User: The nanobody covers a patch of helices and connecting loop on its target, a calcineurin-like phosphoesterase domain-containing protein from a Chloroflexota bacterium.

The target sequence is MADDLHLVDYGLFGVGALRFARDRPNTEVLLGNHEVAMLWALRDQTRIGWWISIGGQRHDLDELRKDEPLQQWVRERPALVKLSDGTLVQHCGNDAYLRIGSAVDSINQGVKELLQSGDEPLLWDLLSSANIFETQPARLDRYLELMQGRRVVFGHKPHGGSKAMRYHGGKAINFDGGLSTSHRLYRRGAPPAASVGPLDP

The starting nanobody is EVQLVESGGGLVQAGGSLRLSCAASGSNYTPFLQRWYRQAPGKQRELVASISMFGGPDYVDSVKGRFTISRDNAENTLYLQMNSLKPEDTAVYYCWDIDLDNLDVDYWGQGTQVTVSS

Here is the predicted structure of the unmutated complex.
């Protein structure tokens, strides 16, 4: 059966967005750099100023602090997934994950361990580095070969449109959903999400 | 001038064990995405196991629970411990890495033969 999965990269949308995505059927939420930053600020009060400077809200930390099941659910989000058609879906459009693995399961386990250990520089770099696949097809081709993937779908930097931006014959797709920050559209129950299933050329 | 040199291969009976070593030398080499591949006669080279510079090991299904990839950063050496060997494991085993700064540059060892008799 082809995966019919709504993948969500929430950025700075806050706790309401996380609860909505968690409760939405057929939806997988990926761990992004802002989710990591939120978890760090929850654990370390000296990070709250920084969390706010990147667009975070203090009330989201207060809400998250009193919702341990949500905290745990966020910690367990995959950093990337591979769909049955060979599509890789990840937060950033780059090859940084190769530093911790070249298979989805080992990368996701490594990210979980980095979250637990508090190795903040490596984890942040993995989740916040610039997209490169849009402009570097040689790096993209090599990444897909090493990961045994057919294409990569990513966000991190919104393109502003409502449609995915395809590059290099569809081997790289920036599919941000157009709402990588908290907006009024999310509050109306329409998640800022990309629907990623079997993609047409 | 990065060189990878495998050793530790040989003839072993089914059920036996071998430990392969891959010694790395050369200036400017940084272990990055280290792998063991194998190639049986008449077959394509296939991945066996990998370990990235900051990550844990990963294995193909056919060797999980029997093979262990590991490294010794002080000795700049990659290992493959192979237990419960089967005749199907007979192959030339290669260590491999990729250049950290240029993903188009591969480093291959010359290979070490593993033969598992039934």
């Amino acid at each position: 059966m082809a995966d019919d999965l709504h993948l969500v990269d929430y950025g700075l949308f806050g706790v309401g967005a996380l609860r909505f995505a968690r409760d939405r059927p057929n939806t997988e939420v990926l761990l992004g750099n802002h989710e990591v930053a939120m978890l760090w600020a929850l654990r370390d009060q000296t990070r709250i100023g920084w969390w706010i400077s990147i667009g975070g809200q203090r009330h989201d930390l207060d809400e998250l602090r009193k919702d341990e099941p949500l905290q745990q659910w966020v910690r367990e989000r995959p950093a990337l997934v591979k769909l049955s058609d060979g599509t890789l879906v990840q937060h950033c459009g780059n090859d940084a994950y190769l530093r911790i693995g070249s298979a989805v399961d080992s990368i996701n386990q490594g990210v979980k361990e980095l979250l637990q250990s508090g190795d903040e520089p490596l984890l942040w770099d993995l989740l916040s580095s610039a997209n490169i696949f849009e402009t570097q097809p040689a790096r993209l081709d090599r990444y897909l070969e090493l990961m045994q993937g057919r294409r990569v779908v990513f966000g991190h930097k919104p393109h502003g449109g409502s449609k995915a931006m395809r590059y290099h014959g569809g081997k790289a797709i920036n599919f941000d959903g157009g709402l990588s920050t908290s907006h009024r559209l999310y509050r109306r129950g329409a998640p800022p999400a990309a629907s990623v299933g079997p993609l047409d050329p | 001038e990065v060189q990878l040199v495998e050793s530790g291969g040989g003839l072993v009976q089914a059920g036996g064990s071998l430990r392969l070593s891959c010694a790395a030398s050369g200036s400017n080499y940084t272990p990055f995405l280290q792998r063991w591949y194998r190639q049986a006669p008449g077959k394509q080279r296939e991945l066996v196991a990998s370990i990235s510079m900051f990550g844990g090991p990963d294995y193909v299904d056919s060797v999980k629970g029997r093979f262990t990839i590991s490294r010794d950063n002080a000795e700049n050496t990659l290992y493959l411990q192979m237990n419960s060997l089967k005749p199907e494991d007979t192959a030339v085993y290669y260590c491999w890495d990729i250049d950290l700064d240029n993903l188009d540059v591969d480093y291959w060892g010359q290979g070490t033969q593993v033969t598992v008799s039934s």

What meets that surface?

Expert: The binder's CDR1 and CDR2 lie along the target's Leu98 to Ser102, with CDR1 also reaching Leu146, while CDR3 meets the target's Arg142 and Leu146. Numbering is sequential along each chain, not by an antibody scheme. Every structure and binding effect here, however believable, is computed rather than measured.

User: What does the binder mutation Asp104Ala do in the opening round?

Expert: It ranks lower than the start, which remains the running best. Neither side chain at this CDR3 position holds a steady contact with the target. Elsewhere, the binder loses packing against the target's Leu98 and Leu146 and gains some against Ile100 and Leu114, so the cost may be indirect.

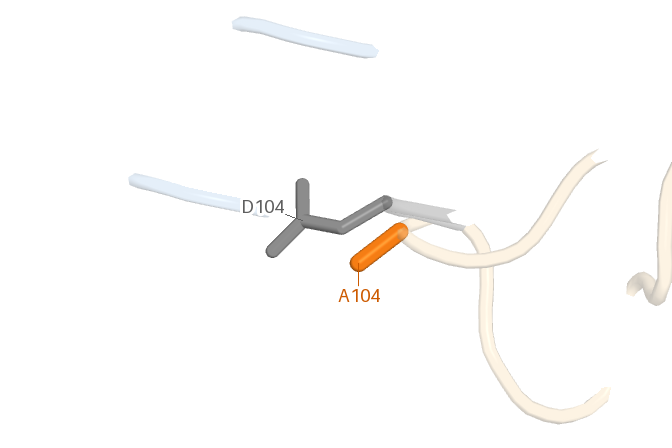
Asp104Ala, with no target residue near enough to draw; close-ups show the old side chain in gray, the new in orange and target residues in blue. Each close-up shows one of several predicted models, with close polar atoms joined by dashes; the description keeps to bonds found in a majority of the models.

User: What about Asp101Tyr, also in CDR3?

Expert: The ranking is about the same, and the mutation is not kept. Neither aspartate nor tyrosine engages the target steadily here, which may be why the swap matters little.

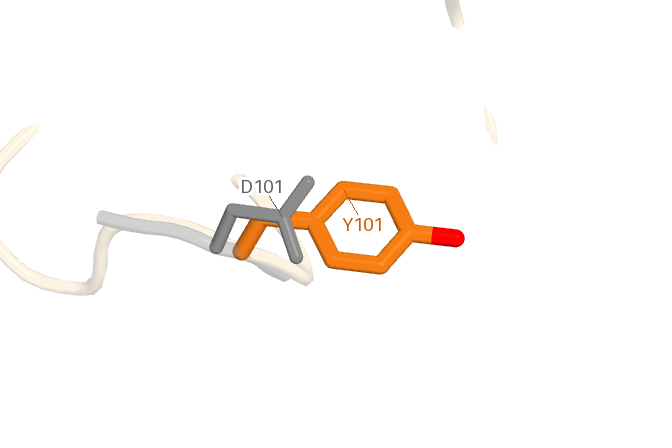
Asp101Tyr, with no target residue close enough to show.

User: And Ser52Ala together with Asp101Tyr?

Expert: Again the design ranks about level, so the start stays. In CDR2, Ser52 hydrogen-bonds to the backbone of the target's Leu98 and Gly101. Alanine gives that up but still rests against the target's Ile100, while Tyr101 remains uninvolved. The hydroxyl appears dispensable.

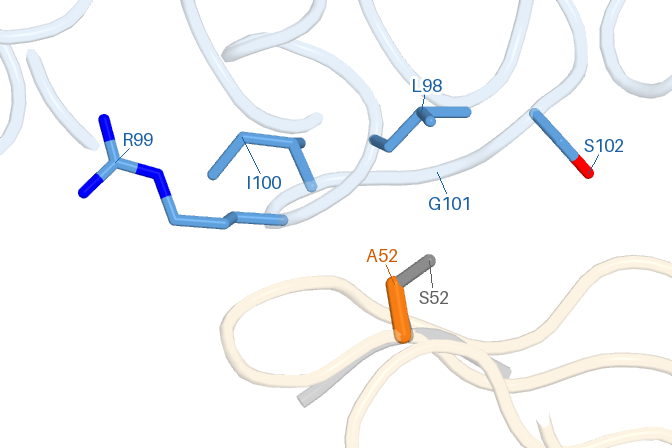
Ser52Ala beside the target's Leu98 through Ser102.

User: How do Phe32Leu and Pro57Ile fare?

Expert: They rank higher and form the new running best. In CDR1, Leu32 nestles against the target's Leu98 and Arg99 as phenylalanine did, and CDR2's Ile57, like proline, only grazes the target's Ser106. Nearby, the binder's Ser50 gains a hydrogen bond to the target's Ser102, and Ser52 shifts its backbone bonding from Leu98 to Arg99 and Ile100. CDR2 may settle better, but neither mutation can be credited alone.

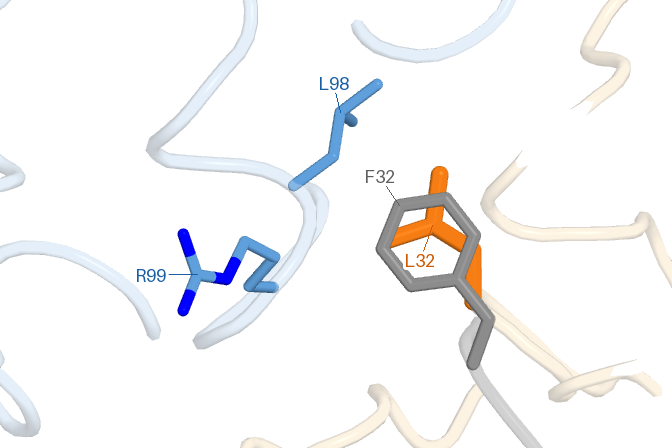
Phe32Leu with the target's Leu98 and Arg99.

User: What happens with Ser52Phe, Asp58Val and Trp96Leu?

Expert: This round ranks far lower and is dropped. No reliable binding pose emerges, so only the old contacts offer clues. The binder's Ser52 sits tight against the target's loop, Asp58 hydrogen-bonds to the target's Ser102 and Ser106, and Trp96 covers its Leu146. Crowding, lost polar bonds or reduced packing could each contribute.

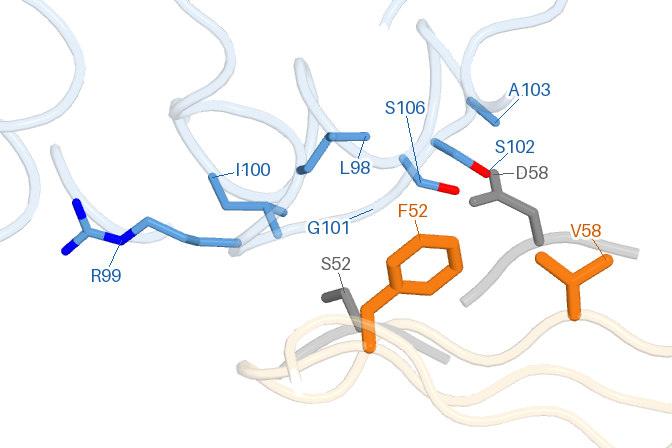
Ser52Phe and Asp58Val near the target's Leu98 through Ala103 and Ser106.

User: And Asp58Asn with Leu103Arg?

Expert: The pair ranks far lower, with no trustworthy pose, and is discarded. Asparagine removes the charge from a group bonded to the target's serines. The binder's Leu103 bonds through its backbone to the target's Arg142, so an arginine there might be repelled. The two effects cannot be separated.

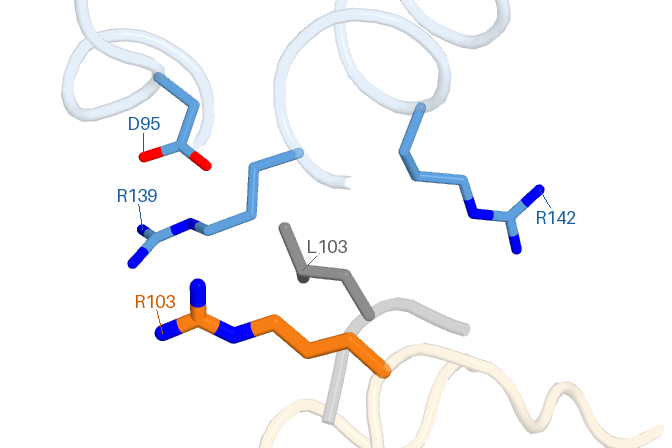
Leu103Arg laid onto the earlier pose, near the target's Asp95, Arg139 and Arg142.

User: What does Met53Tyr do in CDR2?

Expert: It ranks higher and joins the running best. Like methionine, tyrosine leans on the target's Arg99, and it adds a backbone-to-backbone hydrogen bond with that residue. The binder's Gly56 gains a similar bond with the target's Ile100. A flat ring suits arginine's flat, charged end and may steady the loop.

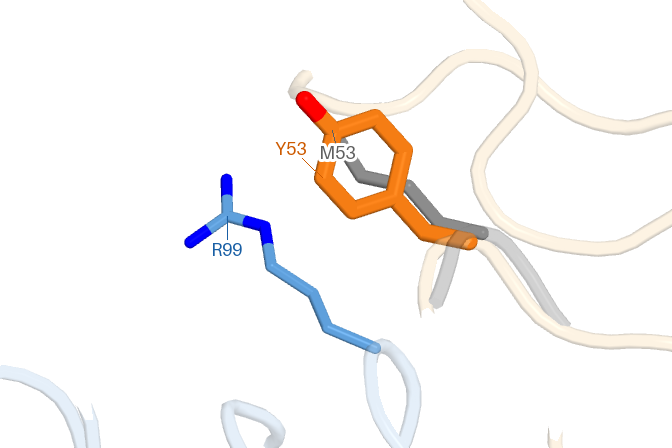
Met53Tyr against the target's Arg99.

User: How about Thr30Lys, Tyr53Met and Phe54Leu?

Expert: There is little change in rank, and none is carried forward. Binder position 30 makes no lasting contact either way. Met53 still touches the target's Arg99 but lacks the backbone bond. Leu54 keeps its own backbone bond to Arg99 and its packing with Arg99 and Ile100, but no longer reaches the target's Leu122. Since this undoes a favorable mutation, the others may compensate, though the contacts do not show how.

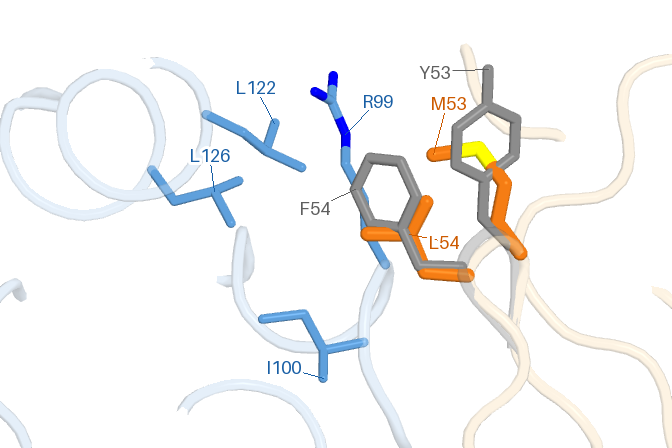
Phe54Leu and Tyr53Met with the target's Arg99, Ile100, Leu122 and Leu126.

User: What about Asp58Ile alone?

Expert: Its rank is far lower, so aspartate stays. Isoleucine still touches the target's Ala103 but cannot hydrogen-bond to Ser102 or Ser106, and the binder's Ser50 also loses its bond to Ser102. This single mutation suggests that the serine-rich spot needs a hydrogen-bond acceptor.

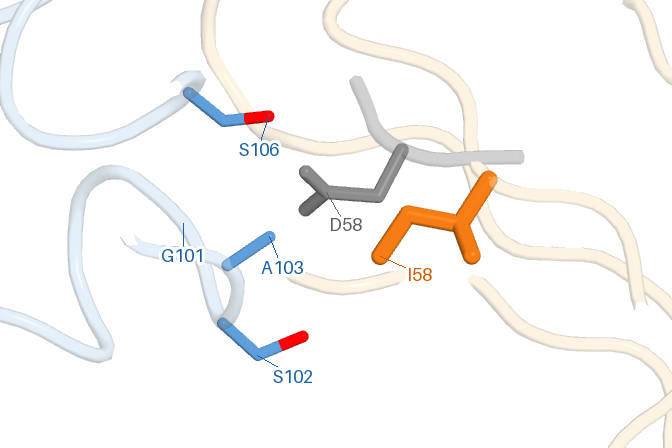
Asp58Ile beside the target's Gly101, Ser102, Ala103 and Ser106.

User: And Leu32Tyr, Ser50Leu and Phe54Trp?

Expert: Together they rank far lower and are set aside. The complex has no dependable pose. Binder positions 32 and 54 already press against the target around Arg99, and Ser50 bonds to the target's Ser102. All three side chains grow and the serine hydroxyl disappears, so crowding or the lost bond could be responsible.

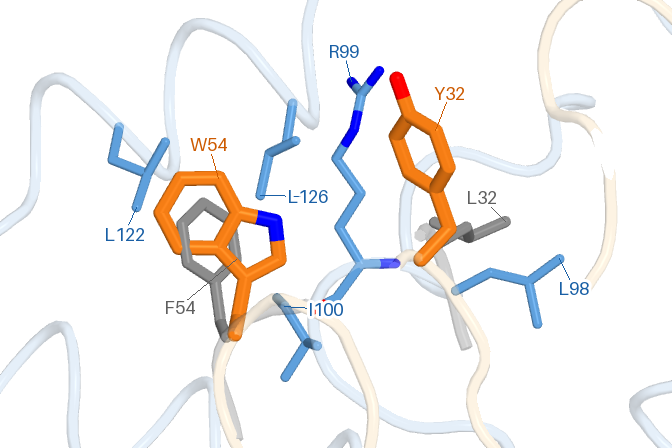
Phe54Trp and Leu32Tyr laid onto the earlier pose, by the target's Leu98, Arg99, Ile100, Leu122 and Leu126.

User: What does Leu32Ser give?

Expert: A design that ranks lower, so leucine remains. Serine does not keep leucine's contact with the target's Leu98 and Arg99, and the binder's Ser50 and Asp58 lose bonds to the target's Ser102 side chain. The position seems to need hydrophobic bulk, which phenylalanine also supplied.

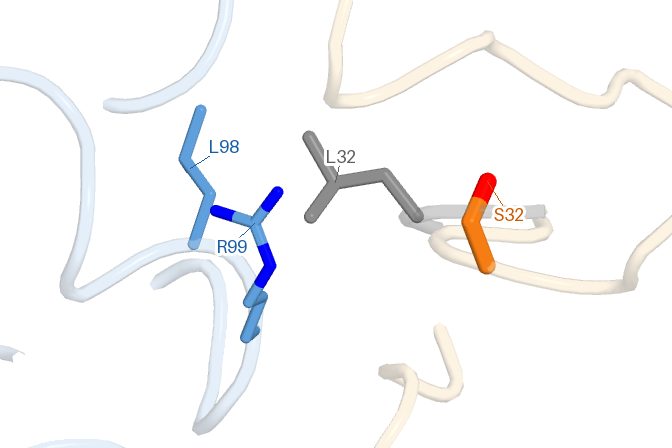
Leu32Ser near the target's Leu98 and Arg99.

User: How do Gly56Asp and Leu100Tyr compare?

Expert: They rank far lower than the running best and are dropped. Asp56 loses glycine's backbone bond to the target's Ile100 and meets Ser106 and Gln109 instead. The binder's Tyr100 keeps leucine's contact with the target's Arg99 and adds a backbone bond, but the whole pose shifts. A side chain at 56 may be hard to accommodate, although either mutation could cause the move.

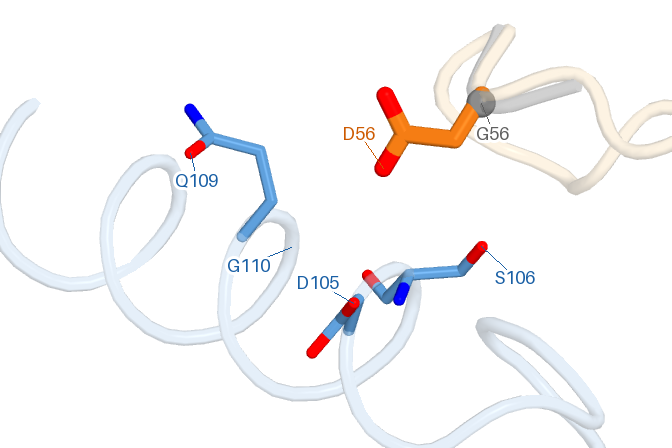
Gly56Asp with the old binder laid onto the new pose, near the target's Asp105, Ser106, Gln109 and Gly110.

User: What about Pro31Ala, Ser52Ala and Phe54Leu?

Expert: This combination ranks higher and becomes the running best. Binder position 31 has no steady contact before or after. Ala52 stays snug against the target's Ile100 and Gly101 without serine's hydrogen bonds, and Leu54 keeps its hold on Arg99 and Ile100 while leaving Leu122. These contacts do not explain the gain. Ala52 and Leu54 each appeared in a level round, and nothing isolates Ala31.

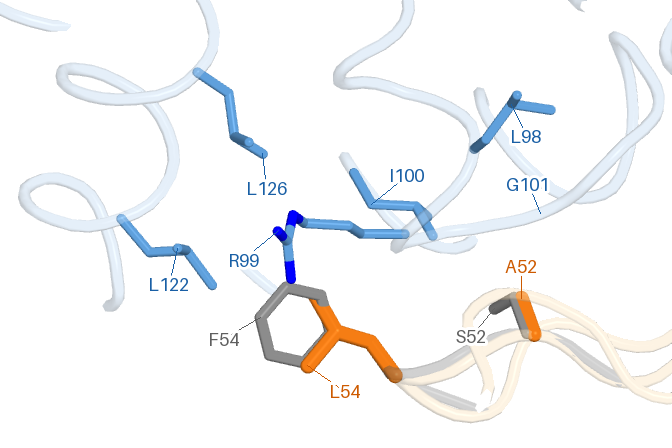
Ser52Ala and Phe54Leu with the target's Leu98 through Gly101, Leu122 and Leu126.

User: And Arg35Ser?

Expert: That ranks far lower, and arginine is retained. The binder's Arg35 hydrogen-bonds to the target's Ser102 and the backbone of Leu146, linking the loop to a helix. Serine keeps neither bond, probably because it is too short.

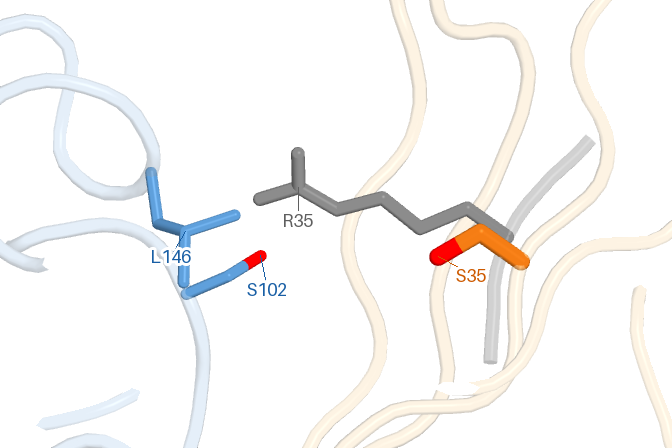
Arg35Ser with the target's Ser102 and Leu146.

User: What comes of Tyr53Ala with Ile98His?

Expert: The result ranks far lower and is not adopted. Tyr53 now meets the target's Arg99 through packing alone, which Ala53 trades for a backbone bond. His98, like isoleucine, only brushes the target's Arg142 and Leu146. CDR3 also loosens, losing contacts that include a salt bridge from the binder's Asp101 to Arg99. Removing the ring may matter, but histidine could share the blame.

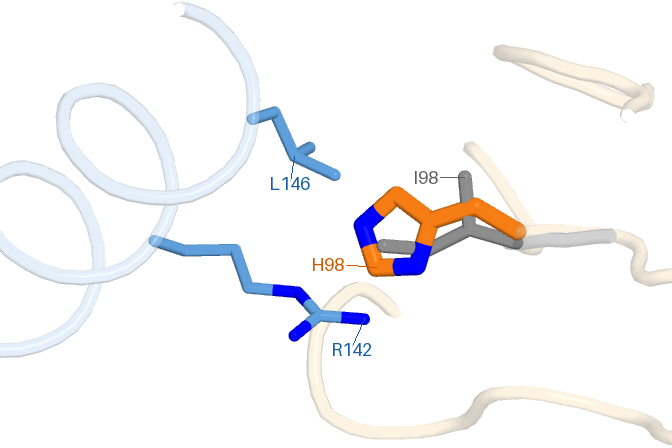
Ile98His near the target's Arg142 and Leu146.

User: And Gly56Asn with Asp106Glu?

Expert: These rank far lower, leaving the running best unchanged. The binder's Glu106 preserves the salt bridge to the target's Arg142. Asn56 touches the target's Ile100 but loses the backbone bond, and the binder's Leu32 comes away from Leu98 and Arg99. Glycine's replacement is the likelier cause, though it is never tested alone.

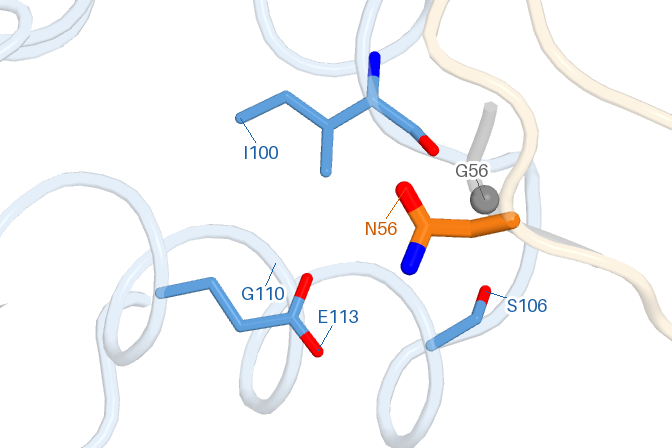
Gly56Asn by the target's Ile100, Ser106, Gly110 and Glu113.

User: Which design is best overall, and what does this target want?

Expert: The best carries Pro31Ala, Phe32Leu, Ser52Ala, Met53Tyr, Phe54Leu and Pro57Ile. It ranks far higher than the start, with a confidently predicted interface.

Its sequence is EVQLVESGGGLVQAGGSLRLSCAASGSNYTALLQRWYRQAPGKQRELVASIAYLGGIDYVDSVKGRFTISRDNAENTLYLQMNSLKPEDTAVYYCWDIDLDNLDVDYWGQGTQVTVSS

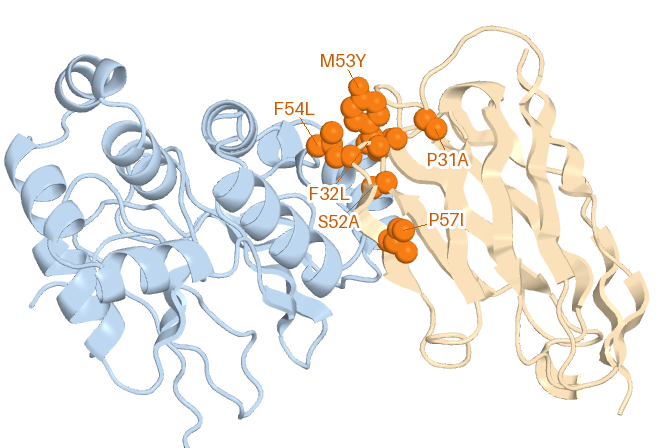
The whole final complex, with the target pale blue, the binder pale orange and side chains that differ from the start as orange spheres.

The predictions favor polar partners around the target's Ser102. Single mutations support a long hydrogen-bond donor at binder position 35, as arginine provides, and an acceptor at 58, as aspartate provides, with Ser50 joining that network. Along the target's Leu98 to Gly101, they favor a hydrophobic residue at binder position 32, a small one at 52, tyrosine at 53, leucine or phenylalanine at 54 and, less certainly, glycine at 56.

In the final model, the binder's Leu33 and Trp96 cover the target's Leu146, and its Asp101 and Asp106 pair with the target's Arg99 and Arg142, though those contacts are not tested individually in this design. The predictions argue against serine at binder position 32 or 35, isoleucine at 58 and alanine at 104. Combined mutations also suggest avoiding extra bulk against the target's loop and positive charge beside its Arg142.